The target was an N-alpha-acetyltransferase from Thermoprotei.

Target sequence: MTPQFIIRKAERDDIPKVISINLKCLPENYPEFFFYYHLDNWGDAFFVAEVDGDVVGYIMNRVERGIGFLRKSLVKKGHVVSIAVLEEHRRKGIGEALMKSGMEAMKNVYDAKEVYLEVRVSNTPAIRLYEKLGFKIVKVLEGYYSDGENAYLMAREL

Starting minibinder: EPEIDREAMAEVLSALRAMLENGETLSQPIKSFFRQFLEDVAEAFADTESAEEVRDLVAELREAISRGGDHDEEAIRLVNQLLDILKQ

Folding the sequences together gives this model.
Amino acid sequence: MTPQFIIRKAERDDIPKVISINLKCLPENYPEFFFYYHLDNWGDAFFVAEVDGDVVGYIMNRVERGIGFLRKSLVKKGHVVSIAVLEEHRRKGIGEALMKSGMEAMKNVYDAKEVYLEVRVSNTPAIRLYEKLGFKIVKVLEGYYSDGENAYLMAREL
Amino acid sequence: EPEIDREAMAEVLSALRAMLENGETLSQPIKSFFRQFLEDVAEAFADTESAEEVRDLVAELREAISRGGDHDEEAIRLVNQLLDILKQ
């Protein structure tokens, strides 16, 4: 029996579709070079989801050095920069699978000790997913988004 | 350092310049990315003859990016100075 979706590493030929998904799904849009830069530098933590051979979702991550949000010492921190799944493919476990694949790679390939992300305080479905995955709210970033909405900064140990 | 990837750094700096020249307002995630990238540039030059000049330019550029608005023209000038060093 064929799985309903497949998670695989992104390839350069996927980037136009990843950009298209970003534009359709998220108000936080990035220039083209941003996606290629993350693929070139953290490509082992850049994944796409396929349904019937079509790319329907992605997760883009990077790893940074800095004071941890949880450990309070200099560590490598994974950063979930952008994740999206096309609306018609949501609530099928794709977002969770993308997150798990990304976190595993940030831990095992890039040696990250924590992972963090920013999320709109109004994005209840995403917040619930991240809590299910063991993230907790560490702080509120006031006025973080361009429309003035606050973000939760959420983090977990890897 | 024997092999600084100057071409890759120049591509990112050129993208920053283009965004500023087009009057784009940089979102906080984009500002954060460029601030981190610029620290990586300074670190890459740390063992070269240009180390002090690059670190000074990086510090000024990170501040100009953070402030935005009226400081975008200064940011463009600073990007051009860094690009000139990368071409040496």
């Amino acid at each position: 029996m064929t799985p309903q979706f497949i998670i695989r590493k992104a390839e350069r030929d996927d980037i136009p579709k990843v950009i298209s998904i970003n534009l359709k799904c998220l108000p936080e849009n990035y220039p083209e070079f941003f996606f290629y830069y993350h693929l070139d530098n953290w490509g082992d933590a850049f994944f796409v989801a396929e349904v019937d051979g079509d790319v329907v979702g992605y997760i883009m991550n990077r790893v940074e050095r800095g004071i941890g949000f949880l450990r309070k010492s200099l560590v490598k921190k994974g950063h979930v920069v952008s994740i999206a799944v096309l609306e018609e493919h949501r609530r099928k476990g794709i977002g969770e699978a993308l997150m798990k694949s990304g976190m595993e790679a940030m831990k095992n390939v890039y040696d990250a000790k924590e992972v963090y992300l920013e999320v709109r305080v109004s994005n209840t479905p995403a917040i619930r997913l991240y809590e299910k995955l063991g993230f907790k709210i560490v702080k509120v970033l006031e006025g973080y988004y361009s429309d003035g909405e606050n973000a939760y900064l959420m983090a977990r140990e890897l | 350092e024997p092999e600084i990837d100057r071409e890759a750094m120049a591509e990112v700096l050129s993208a920053l310049r283009a965004m500023l020249e087009n009057g784009e307002t940089l979102s906080q995630p984009i500002k954060s990315f460029f601030r981190q990238f610029l620290e990586d540039v300074a670190e890459a030059f740390a063992d070269t003859e240009s180390a002090e000049e690059v670190r000074d330019l990086v510090a000024e550029l990170r501040e100009a990016i953070s402030r935005g608005g009226d400081h975008d023209e200064e940011a463009i000038r600073l990007v051009n100075q860094l690009l000139d060093i990368l071409k040496q």

All structures and binding effects described here were computed, and none was measured.

The first mutant combined M19Q, I30S and F34Y, and it ranked far lower than the starting design. Binder M19 had rested on target P31, I30 on target Y30 and F34, and binder F34 on target F33. With all three made more polar, no reliable binding mode emerged. These contacts probably depended on nonpolar side chains, although no single mutation could be blamed.

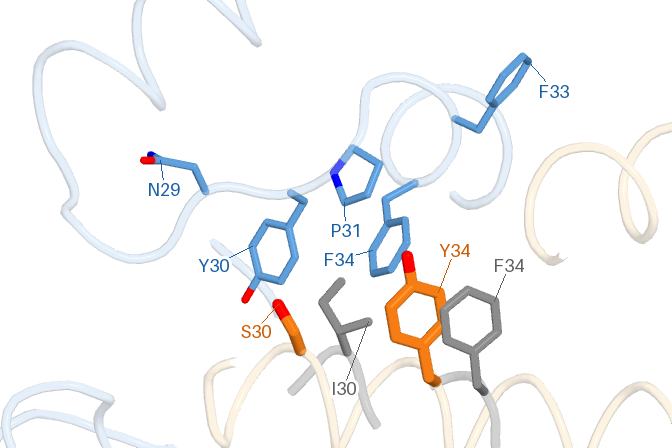
Binder mutations I30S and F34Y near target Y30, P31, F33 and F34, with old side chains gray, new ones orange and target residues blue. In every panel, a dashed line is a polar contact in that particular model; some don't hold up in repeat predictions, and the text doesn't count them.

With E11Y, A15G and I30M, predicted binding was stronger, and this mutant became the current lead. In helix 1, Y11 lay against target F33 where the glutamate had made no lasting contact, while G15 only grazed that ring, which the alanine had contacted fully. In helix 2, M30 kept the isoleucine's partners and added target P31. Broader hydrophobic coverage may have outweighed the lost methyl group.

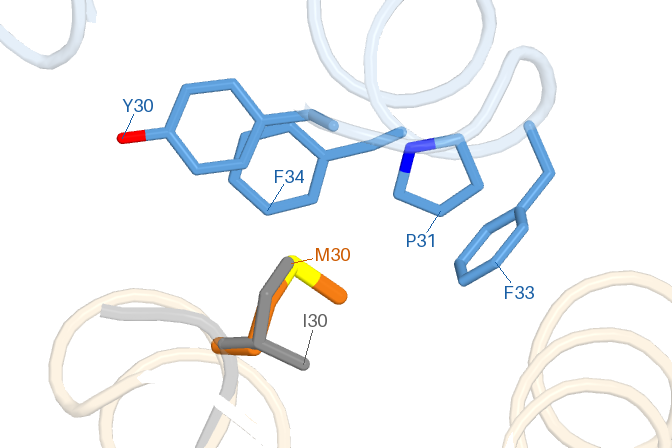
I30M beside target Y30, P31, F33 and F34.

A8S alone was predicted to boost binding and was carried forward. The alanine in helix 1 had no persistent partner, whereas the serine brushed target Y37. A small hydroxyl may suit this edge of the aromatic surface, but so light a contact hardly explained the gain.

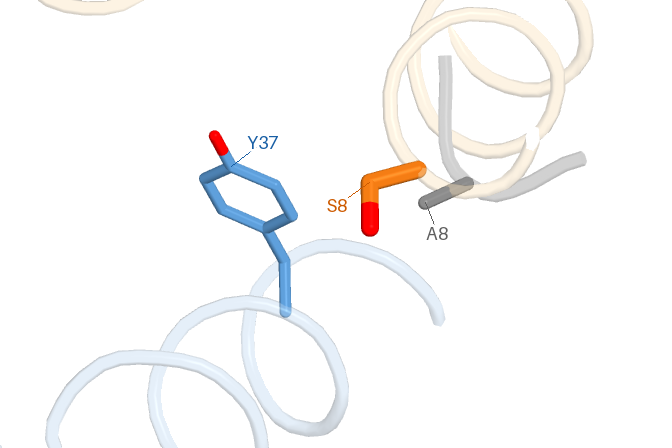
A8S near target Y37.

A mutant bearing I4L, D5S and T25I ranked level with the current lead and was set aside. All three were loop positions. Leucine lay against target Y37 as isoleucine had, and positions 5 and 25 engaged the target neither before nor after.

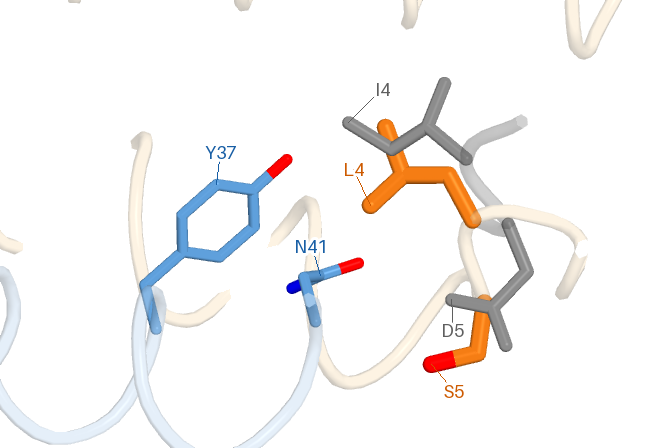
I4L and D5S near target Y37 and N41.

Pairing I4L with L86V left predicted binding essentially unchanged, and neither was kept. Position 4 again held its contact with target Y37, suggesting that either aliphatic isomer served. Position 86, in helix 4, had no regular contact as leucine or valine.

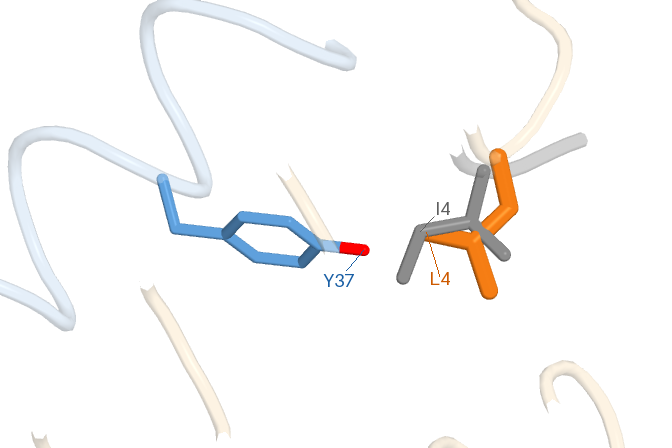
I4L next to target Y37.

The mutant with M30S, F34K and F37P was expected to be a much weaker binder. These helix 2 residues had covered target Y30, P31, F33, F34 and Y37, and after their replacement the binder could not be placed with confidence. Serine offered little nonpolar surface, lysine brought charge to an aromatic patch, and proline can break a helix. Any of these could have contributed.

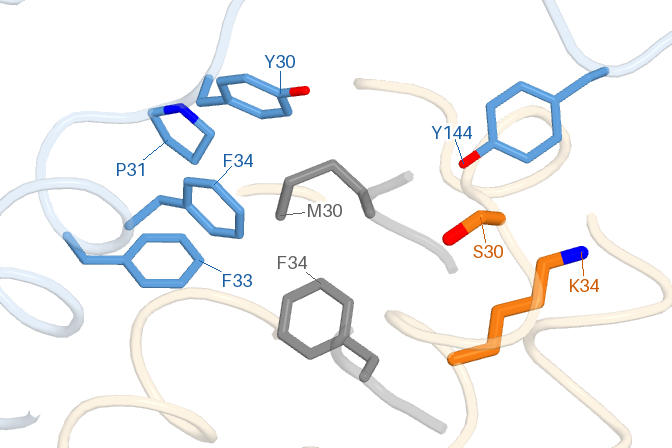
M30S and F34K laid onto the earlier design's pose, near target Y30, P31, F33, F34 and Y144.

R67I made no appreciable difference to predicted binding and was not adopted. Neither side chain at this helix 3 position contacted the target consistently, which probably explained why losing the charge mattered so little.

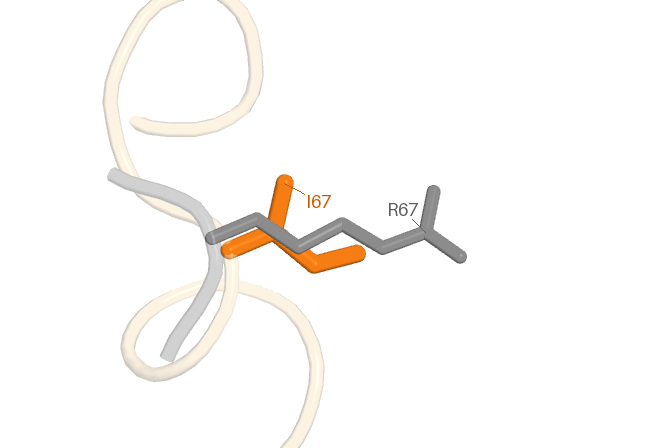
R67I, with no target residue close enough to be drawn.

Together, Q28R and D40R ranked higher and gave a new lead. R28 preserved the glutamine's contact with target Y144 and added a hydrogen bond to the backbone of target E142. Further along helix 2, R40 hydrogen-bonded to target Y37 and N41, where the aspartate had found no partner. Binder Q36 also settled against target E64, while binder P29 lost target Y30. Arginine's reach and hydrogen-bond donors plausibly helped at either site or both.

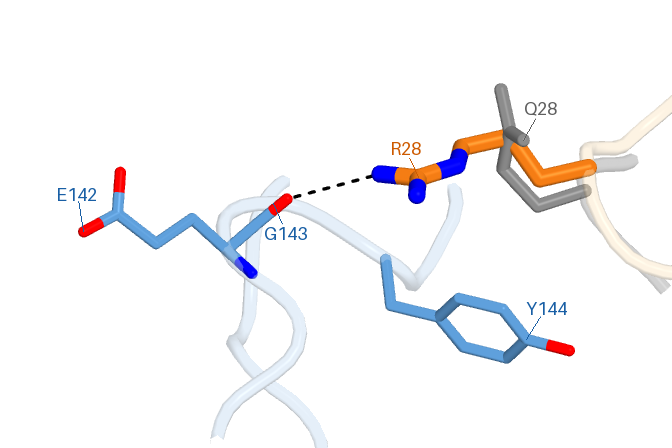
Q28R beside target E142, G143 and Y144.

Predicted binding was stronger again with D5S, Q36L and D56R, and all three were retained. Only position 36 contacted the target, lying against E64 both before and after. Leucine may have fitted the aliphatic part of that glutamate better, or favored the helix. The other mutations made the binder's charge more positive, so an indirect effect was also possible, and the contacts did not settle the cause.

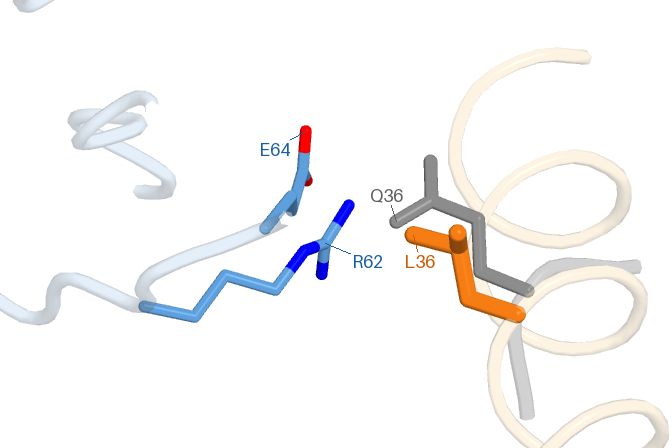
Q36L near target R62 and E64.

M19L, R28Q and F37L were together predicted to diminish binding, so the current lead stood. L19 still met target P31 and F33, and L37 still met target Y37. Q28 stayed on target Y144 but lacked the hydrogen bond to E142, while binder P29 regained target Y30. The missing bond was the most visible loss, though the leucines may also have fitted less closely.

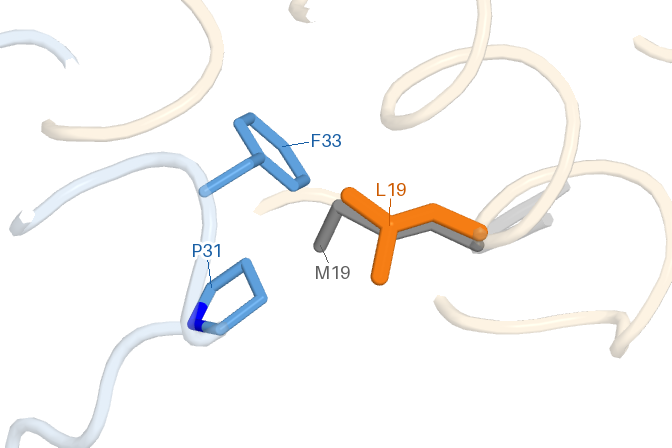
M19L beside target P31 and F33.

The combination of L36V, F37Y and R40N also ranked lower and was dropped. Valine lost the leucine's contact with target E64, and asparagine merely skimmed target Y37, giving up the arginine's hydrogen bonds to Y37 and N41. The new tyrosine kept the phenylalanine's contact with target Y37, but binder I4 lost its own. The shorter side chains at 36 and 40 apparently could not span the gap.

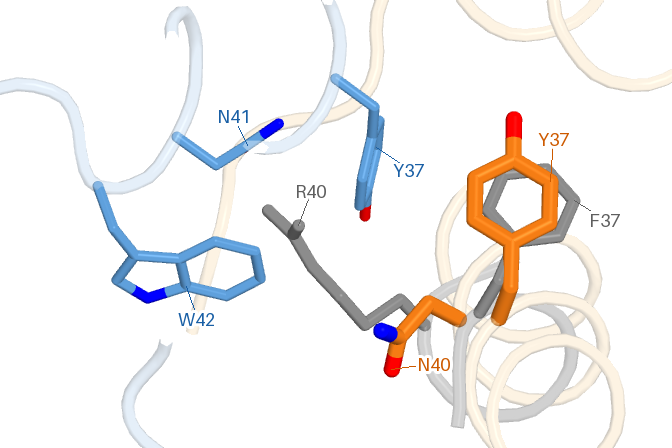
R40N and F37Y near target Y37, N41 and W42.

With V12Y and P29F, predicted binding was far weaker, and the mutant was discarded. Binder V12 had sat against target F33 and Y37, and P29, near the start of helix 2, against target Y144. The mutant had no dependable modelled position on the target, perhaps because one or both rings were too bulky for sites held by compact residues.

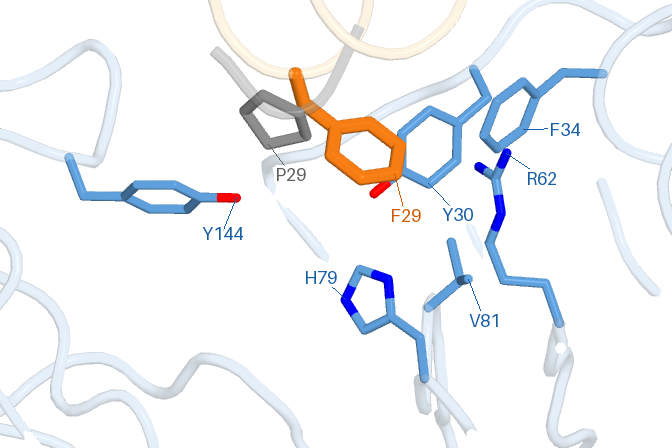
P29F among target Y30, F34, R62, H79, V81 and Y144.

The mutant carrying L16A and F37W ranked far below the current lead. Position 16 touched target F33 only lightly as either residue. W37 kept the contact with target Y37 and added a hydrogen bond to it, while binder I4 lost that partner. These changes did not account for so large a fall. Alanine may have left a cavity within the binder, or tryptophan may have crowded its neighbors.

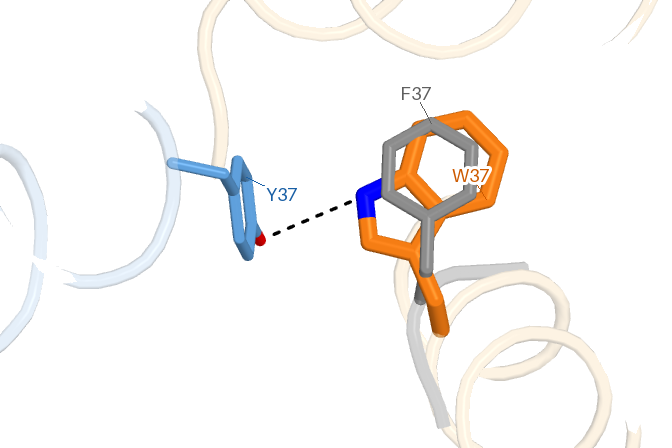
F37W against target Y37.

S32N with F33L was expected to give a stronger binder, and this mutant took over as the current lead. Binder F33 had contacted target F34, Y37 and H38, whereas the leucine lay against target Y30, F34 and V81. N32 came lightly against target H79, E118 and Y144, where serine had no stable contact. Elsewhere, binder S8 gained a hydrogen bond to target N41, P29 reached target Y145, and binder F34 met target F34. These scattered gains suggested that the binder had reseated, possibly because leucine fitted where the ring could not.

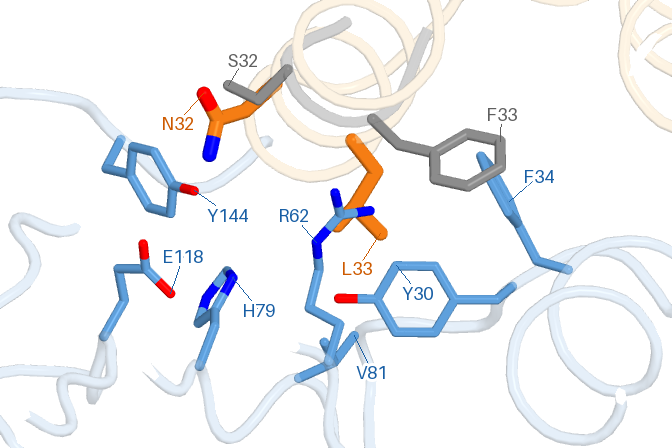
F33L and S32N among target Y30, F34, R62, H79, V81, E118 and Y144.

Introducing M19K and F34E was predicted to diminish binding sharply, and both were rejected. The methionine had covered target P31 and F33, and the phenylalanine target F33 and F34. With charges at both positions, no credible complex was modelled. Burying charged groups against rings is costly, an explanation consistent with the earlier polar substitutions here, although none was tested alone.

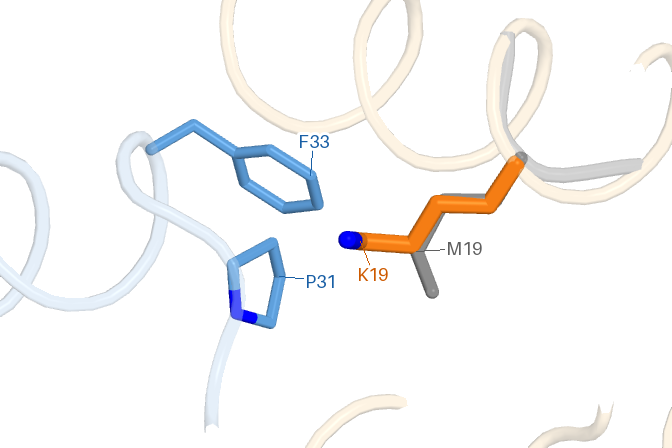
M19K laid onto the earlier design's pose, near target P31 and F33.

For S27R, L36F and E43Q, predicted binding was weaker, and the current lead was kept. In the loop, R27 made fuller contact with target S146 than serine had. However, F36 retained only target E64 where leucine had also met R62, and neutral Q43 lost the glutamate's salt bridge to target R65. Binder L33 picked up target R62, while P29 lost target Y145. The broken ion pair and a poorer fit at 36 were both plausible causes.

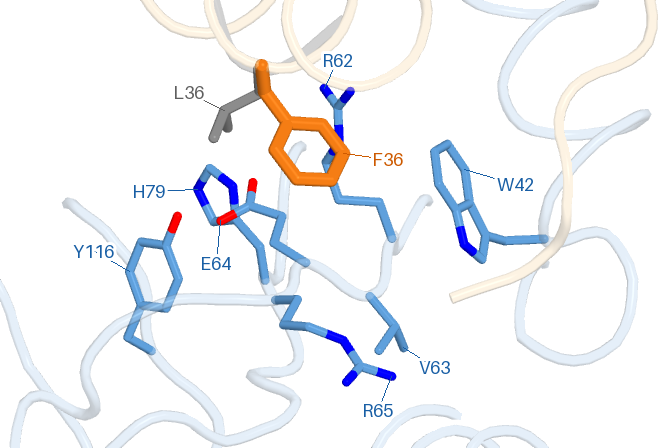
L36F near target W42, R62, E64, R65, H79 and Y116.

The best design overall was the S32N and F33L mutant, which also carried D5S, A8S, E11Y, A15G, Q28R, I30M, Q36L, D40R and D56R. It ranked far higher than the starting design, and its interface was predicted with confidence.

Final sequence: EPEISRESMAYVLSGLRAMLENGETLSRPMKNLFRLFLERVAEAFADTESAEEVRRLVAELREAISRGGDHDEEAIRLVNQLLDILKQ

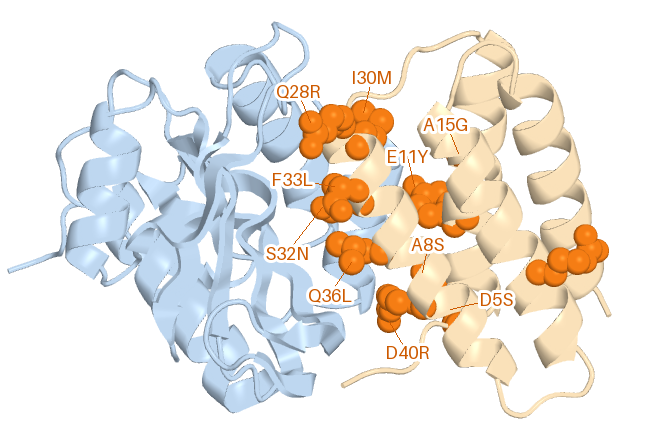
The final complex, with the target pale blue, the binder pale orange and side chains differing from the start as orange spheres.

For this target, the predictions favored a largely hydrophobic face over Y30, P31, F33, F34 and Y37. Binder helix 1 supplied an aromatic Y11, a compact V12 and a flexible M19. Helix 2 supplied M30, an aliphatic L33 that reached target V81, and phenylalanines at 34 and 37. Beside these, binder P29 rested on target Y144 and Y145, and L36 on target R62 and E64. Polar side chains were favored around this core: arginine at 28 for the target E142 backbone, arginine at 40 for target Y37 and N41, serine at 8 for target N41, and glutamate at 43 for target R65.

The predictions disfavored mutants with polar or charged residues at binder positions 19, 30 and 34, large rings at 12, 29 and 36, shorter side chains at 28, 36 and 40, or a neutral residue at 43. Every mutant that replaced binder F37 also ranked lower. Because these mutations were all tested in combination, the patterns were better supported than the effect of any one substitution.